Interviewer: Which residue stands out at this site on the DUF3861 domain-containing protein from Alphaproteobacteria?

Designer: A methionine near the target's C-terminus, on a helix amid hydrophobic side chains and lysines. All structures and binding effects here are inferred by computation, not observed.

Interviewer: The target's sequence is MAHTYRVTVERLEGGVPSAADEALVFQTTNHDDLFKILSAVRQKQLLAEDETAEFTIGLKLFAEVLMRHRADPPFKELFPHIGSFMKSLKR

The starting design, a 64-residue minibinder, is SPEDGIPLTPAEHERFVALFRRTLVLMLAGVPEGMTEEEYDREVDRLFAEFERLKRRFLHEQAQ

The predicted pose of the binder on its target:
């Protein structure tokens, strides 16, 4: 079953939300439970704590878009390389 | 390879996407709960090999 998420991006100035910029808000659907994946990646200590969410969420969001557009430039240019990238993650 | 020249069927396209999703999660997240390291290694190797076979056929199609 697919999972639906709301993603919010807020610019911070001096550690507080910017009054000059509206937050970006969008919905995305993923076949995976992103929180379960995030927990597992955190336990692997592949990255520093503050980079784990950045990388995991970014990769999962990018990967869905990549597959939807896999036949189109520039996305198709990544497919010769995607296998070796995935294998490199497996440690 | 002659096998690479065979176009993917609609079902194989769906399988290709599913293989990508599953293989990526396993390689990113590591050994799932309830799975041994040996079972995980076998499953990942199997899925990755199939993904790569479909990817080669997919890329061959795109070069036509």
């Amino acid at each position: 079953m697919a999972h639906t998420y709301r993603v919010t991006v807020e610019r911070l100035e001096g550690g507080v939300p910017s009054a000059a910029d509206e937050a970006l808000v969008f919905q995305t659907t993923n076949h995976d439970d992103l929180f379960k994946i995030l927990s597992a990646v955190r336990q692997k200590q592949l990255l520093a704590e503050d980079e784990t969410a950045e990388f995991t969420i970014g990769l999962k969001l990018f990967a869905e878009v990549l597959m939807r557009h896999r036949a189109d430039p520039p996305f198709k240019e990544l497919f010769p390389h995607i296998g070796s990238f995935m294998k490199s993650l497996k440690r | 390879s002659p096998e690479d020249g065979i176009p993917l069927t609609p079902a194989e396209h769906e399988r290709f996407v599913a293989l990508f999703r599953r293989t990526l999660v396993l390689m990113l997240a590591g050994v799932p709960e309830g799975m041994t390291e040996e079972e995980y290694d076998r499953e990942v190797d199997r899925l990755f090999a199939e993904f790569e076979r479909l990817k080669r056929r997919f890329l061959h199609e795109q070069a036509q």

How do they meet?

Designer: Two binder helices flank that methionine, M86. The first runs from the target's R70 toward its K44, and the second returns past its K90, F79 and A71. Each design is compared with the parent, the best so far.

Interviewer: Suppose F20→M + M27→F were present. Would this be a poorer binder?

Designer: Yes, it is predicted to be poorer, so the parent stays. On the first helix, binder M20 keeps the target's M67, I82 and M86 but loses A63, while F27 keeps the old methionine's contacts. Binder T23, V44 and F51 also lose contacts. The packing may be less snug, though neither substitution can be blamed alone.

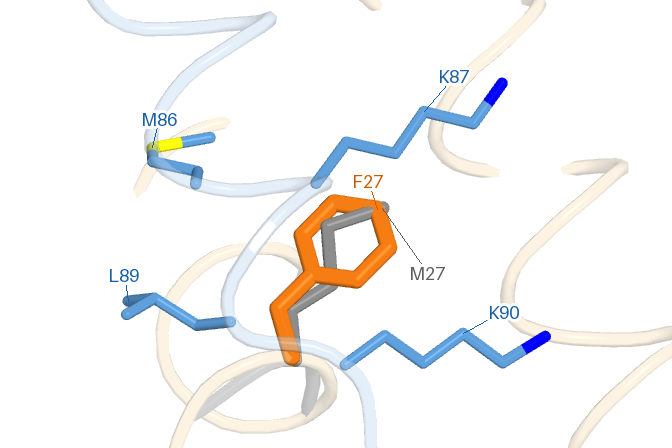
M27→F is shown by target M86, K87, L89 and K90, with the old side chain gray, the new one orange and the target's residues blue. These views use one predicted model apiece and draw its polar contacts as dashes; a bond that most other predictions lack is treated as absent in the text.

Interviewer: If the T23→G variant were made, would it lose grip?

Designer: Yes, its predicted grip loosens, and it is dropped. The binder's threonine rests against target M86, which glycine hardly reaches. Removing the side chain probably costs packing, and glycine's flexibility may also unsettle the first helix.

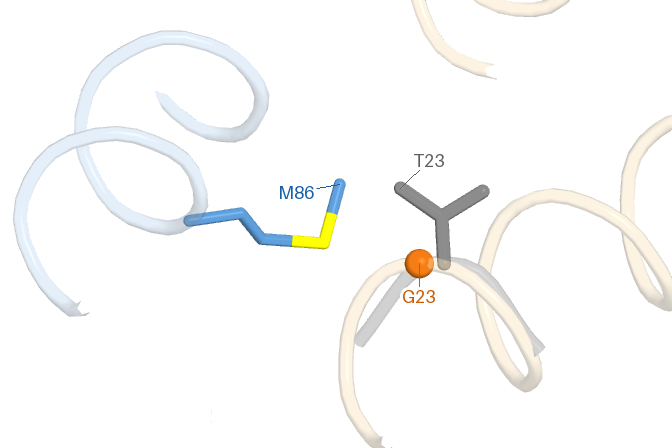
T23→G is shown beside target M86.

Interviewer: Is the binder worse than the parent after H13→N + Q62→M?

Designer: No, it is predicted to bind better and becomes the parent. Binder N13 keeps histidine's hydrogen bond to target R70. At the end of the second helix, M62 retains target A71 and also reaches K76. Binder K55 shifts its hydrogen bond from the backbone of target F79 to that of P80. The credit cannot be divided among these changes.

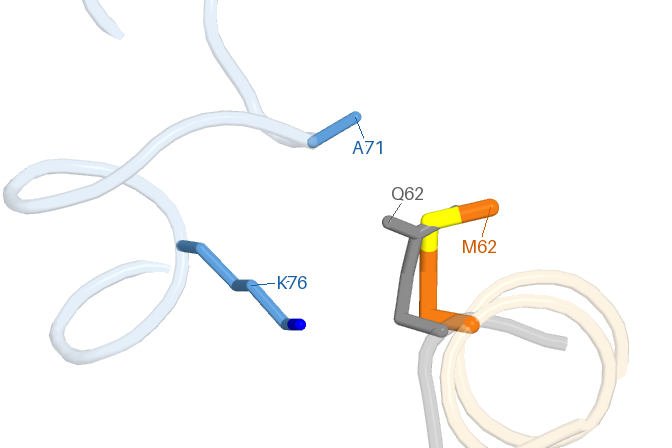
Q62→M is shown with target A71 and K76.

Interviewer: What verdict would you give F16→L?

Designer: Favourable; predicted binding goes up, and the substitution is carried forward. The binder's phenylalanine touches target M67, R70 and F79, whereas leucine touches only R70. Meanwhile binder F51 gains target F79, and binder T23 settles against M86. The smaller side chain may let the helices seat more comfortably.

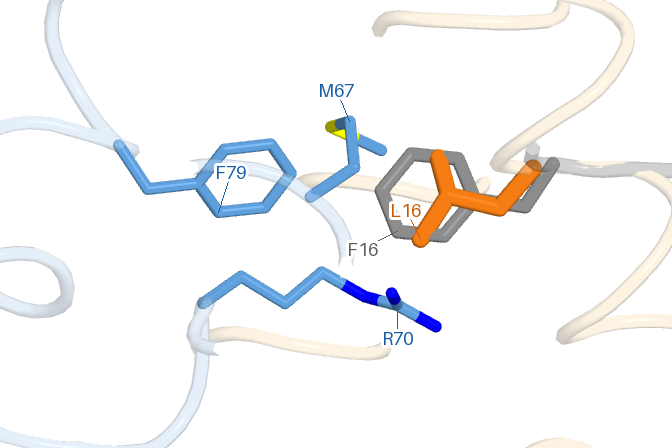
F16→L is shown with target M67, R70 and F79.

Interviewer: Would R21→K + Y40→S make a poorer binder?

Designer: Yes, the prediction is poorer, so we keep the parent. Binder K21 preserves the salt bridge to target E64 but loses arginine's packing on H31. On the second helix, S40 gives up the tyrosine's contact with target K90. Either loss could matter, since an aromatic ring is a good partner for a lysine's long carbon chain.

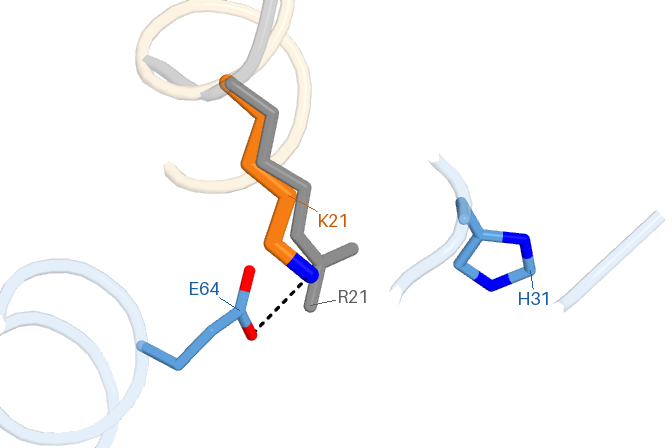
R21→K is shown with target H31 and E64.

Interviewer: Would the F20→W + K55→V variant lose its hold?

Designer: Yes, its modelled hold is far weaker, and it is set aside. Binder W20 keeps the old contacts, adds target L66 and hydrogen-bonds to the backbone of A63. Binder V55 still touches target F79 but loses both packing and a hydrogen bond at P80. Crowding by tryptophan or the missing lysine could be responsible.

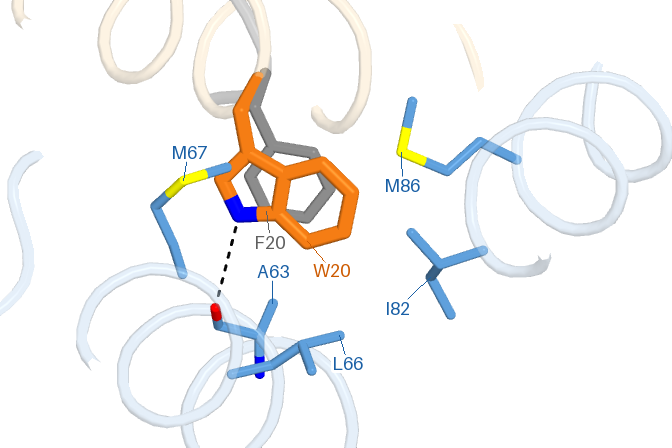
F20→W is shown among target A63, L66, M67, I82 and M86.

Interviewer: Does L24→H leave the binder worse than the parent?

Designer: Yes, far worse in the prediction, so leucine stays. Histidine keeps target M86 and adds target L59, but binder T23, V25 and L28 each lose a contact. A rigid, polar ring probably fits badly among these greasy side chains and displaces its neighbours.

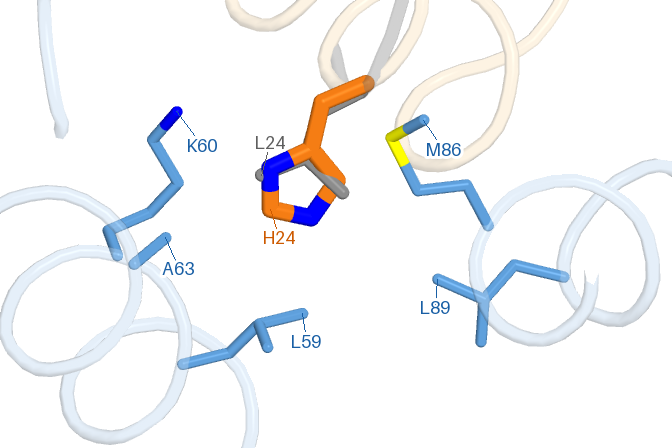
L24→H is shown with target L59, K60, A63, M86 and L89.

Interviewer: How would you judge F48→M + M62→Q?

Designer: Neutral; predicted binding is flat, and the parent stands. Midway along the second helix, binder M48 covers target G83 and K87 as phenylalanine does, and adds M86. At binder position 62, both residues now touch only target A71. Both positions seem tolerant, unless their effects cancel.

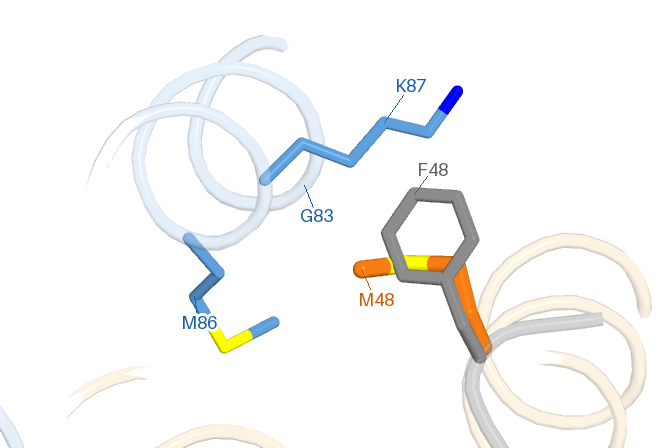
F48→M is shown with target G83, M86 and K87.

Interviewer: Suppose we had F20→Y + L24→Q. Would binding be poorer?

Designer: Yes, it is expected to be poorer, and neither is kept. Binder Y20 hydrogen-bonds to the backbone of target A63 and reaches F79, but lets go of M86. Binder Q24 keeps target M86 and adds a hydrogen bond to K60. The new bonds may not repay the cost of stripping water from polar groups in a hydrophobic patch.

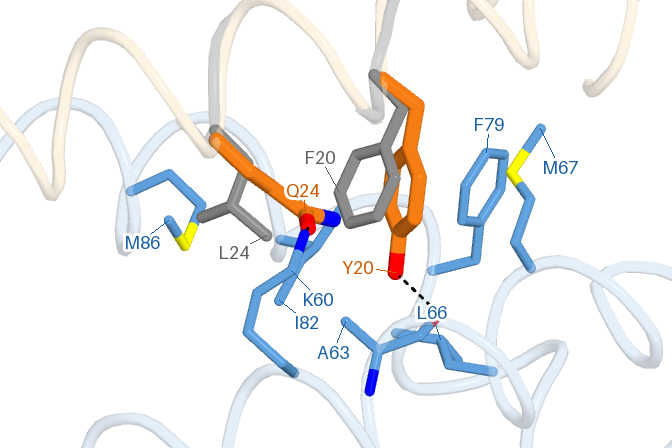
F20→Y + L24→Q is shown with target K60, A63, L66, M67, F79, I82 and M86.

Interviewer: If N13→Q + A49→E were made, would the grip loosen?

Designer: No, the computed grip stays about the same, as does the parent. Binder Q13 offers the same amide as asparagine and keeps the hydrogen bond to target R70. Binder position 49 has no lasting target contact as either alanine or glutamate.

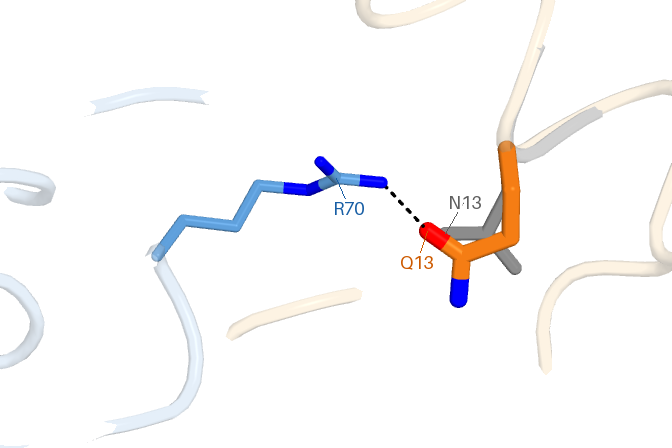
N13→Q is shown beside target R70.

Interviewer: Is the binder worse off with R21→N + T23→V?

Designer: No, it is predicted to bind better, and this is the new parent. Binder N21 stays against target H31 but gives up the salt bridge to E64, which therefore looks dispensable. Binder V23 swaps threonine's hydroxyl for a methyl, plausibly a better match for target M86. The contacts alone don't explain the gain, and neither substitution is isolated.

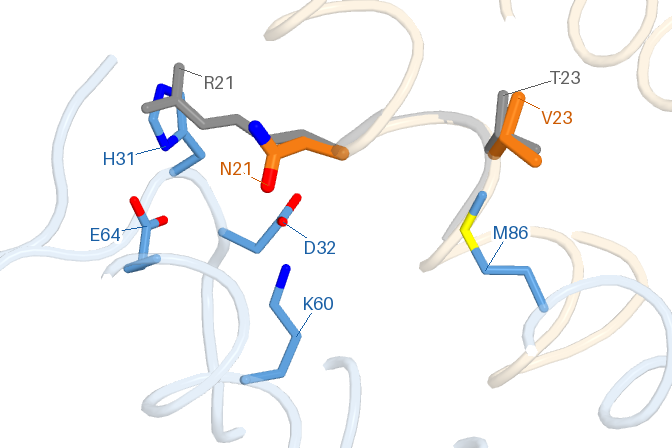
R21→N + T23→V is shown with target H31, D32, K60, E64 and M86.

Interviewer: What is your verdict on N13→Q alone?

Designer: Neutral; modelled binding is level, so the binder keeps N13. Either amide hydrogen-bonds to target R70, which suggests that this end of the interface can accommodate an extra carbon of reach.

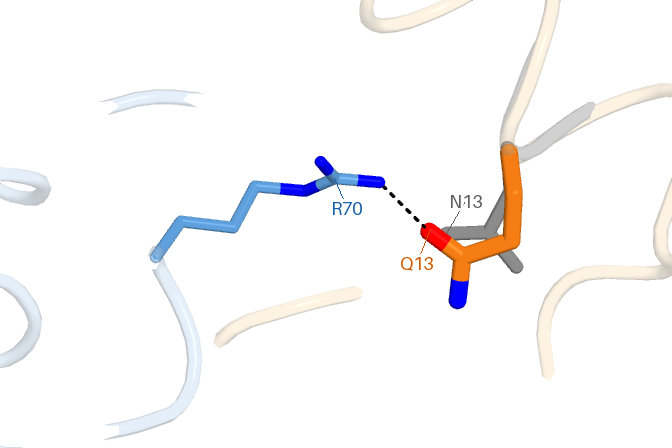
N13→Q is shown with target R70.

Interviewer: With L28→F present, would the binder be poorer?

Designer: No, it is predicted to be about as good, and the parent is unchanged. At the end of the first helix, binder L28 nestles among target V41, F55, L59 and L89, while its backbone hydrogen-bonds to target K44. Phenylalanine keeps all that and adds target I37 and T56. The pocket apparently has room for a ring without rewarding it.

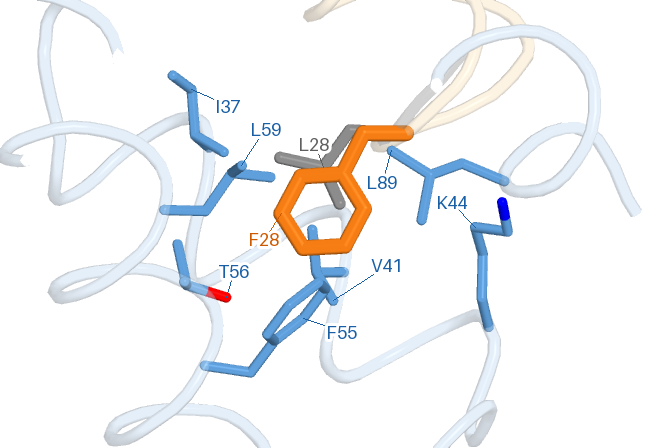
L28→F is shown among target I37, V41, K44, F55, T56, L59 and L89.

Interviewer: Would a Y40→V + F58→W variant lose grip?

Designer: Yes, its predicted grip slackens, so it is dropped. Binder V40 no longer holds target K90, and binder V44 loses that contact too. Binder W58 meets target R70, A71 and F79, as phenylalanine does, but binder L16 and M62 lose their contacts nearby. The cause could be an uncovered lysine, an oversized ring or both.

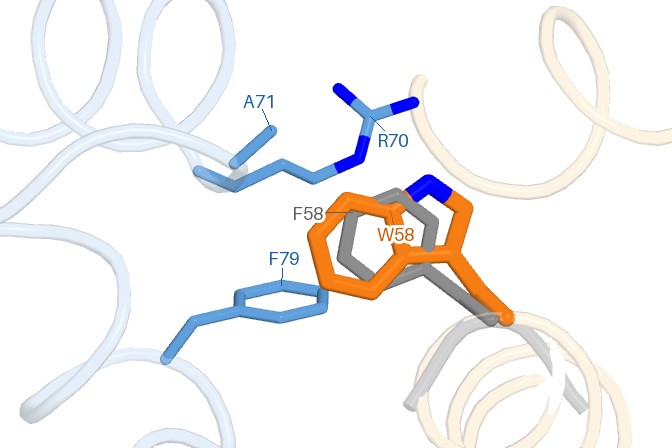
F58→W is shown with target R70, A71 and F79.

Interviewer: Is binding worse than the parent's after N13→H + M27→Y?

Designer: No, it is computed to be about the same, and the parent remains. Binder H13 only grazes target R70, losing the hydrogen bond. Binder Y27 keeps methionine's packing on target M86, K87 and K90 and the backbone bond to K44, while binder Y40 and V44 leave K90. Those lost contacts may be expendable here, or the new tyrosine may compensate.

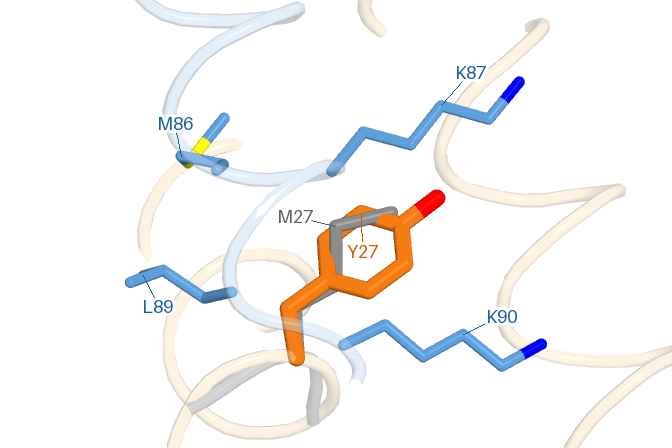
M27→Y is shown with target M86, K87, L89 and K90.

Interviewer: What verdict does K55→L get?

Designer: Strongly unfavourable; predicted binding falls steeply, so lysine stays. Binder K55 lies across target F79 and P80 and hydrogen-bonds to the backbone of P80. Leucine retains only F79, and binder N13, L16 and F51 lose contacts too. Valine in the earlier pair also loses P80, so the lysine's long reach and polar tip probably anchor this end of the interface.

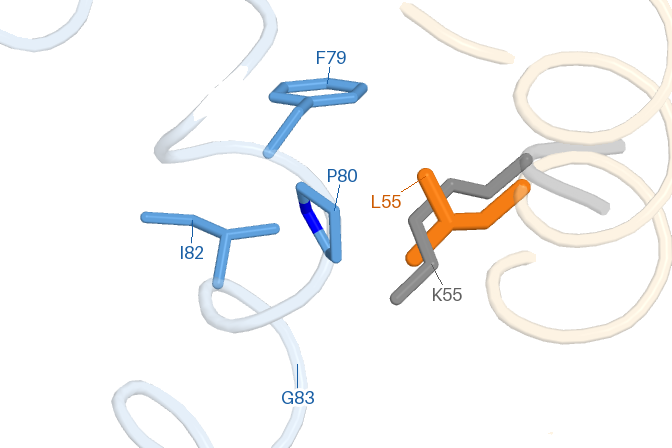
K55→L is shown with target F79, P80, I82 and G83.

Interviewer: Suppose F58→L + L59→D were present. Would that make a poorer binder?

Designer: Yes, a poorer one by prediction, and it is not kept. Binder L58 retains target R70 and F79 but loses A71. Binder D59 still touches target P80, now setting a charge against its nonpolar ring. Reduced coverage or that mismatch could explain the decline, and aspartate also suits a helix less well than leucine.

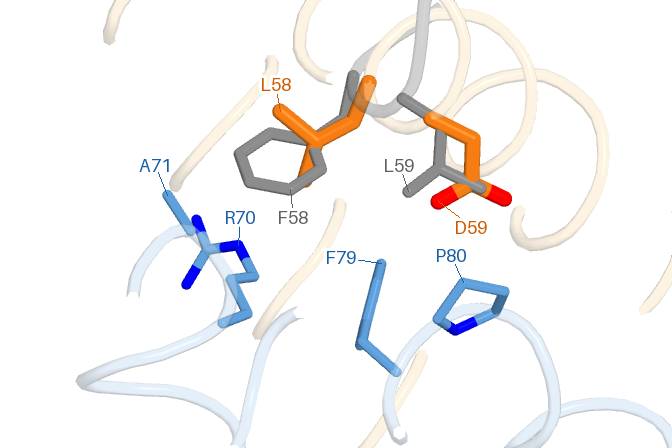
F58→L + L59→D is shown with target R70, A71, F79 and P80.

Interviewer: Which design comes out best overall?

Designer: The one carrying H13→N + F16→L + R21→N + T23→V + Q62→M. It is predicted to bind far better than the start, with a confidently modelled interface. Its sequence is SPEDGIPLTPAENERLVALFNRVLVLMLAGVPEGMTEEEYDREVDRLFAEFERLKRRFLHEMAQ

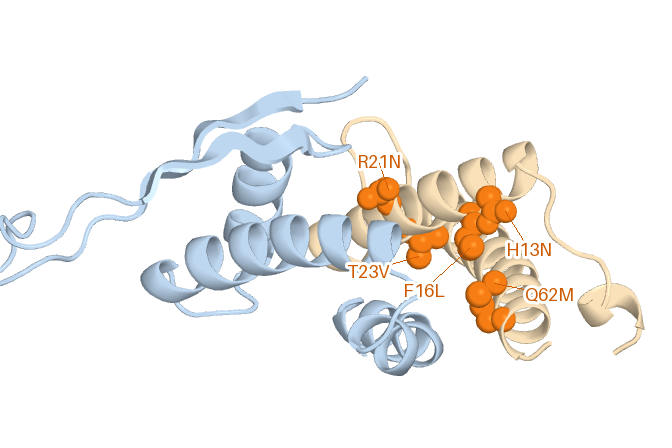
The final complex is shown with the target pale blue, the binder pale orange and the side chains that differ from the start as orange spheres.

Interviewer: What does this target want from a binder?

Designer: The predictions favor a hydrophobic core around target M86, built from binder F20, V23, L24, M27 and F51, with leucine or phenylalanine at binder position 28 filling the pocket by target L89. They favor lysine at binder position 55, bonded to the backbone of target P80, and leucine over phenylalanine at 16. Binder F58 and L59 near target F79 and P80, and binder Y40 and D41 by target K90, are sensible to retain, though none is changed alone. Binder positions 13, 48, 49 and 62 appear more forgiving, and 21 needs no salt bridge.

They argue against glycine at binder position 23, histidine at 24 and shorter hydrophobic replacements for K55. Less certainly, because the evidence comes from paired substitutions, they discourage replacing F20 or putting glutamine at 24. Extra contacts or hydrogen bonds in the core do not by themselves improve predicted binding; a comfortable nonpolar fit seems to matter more.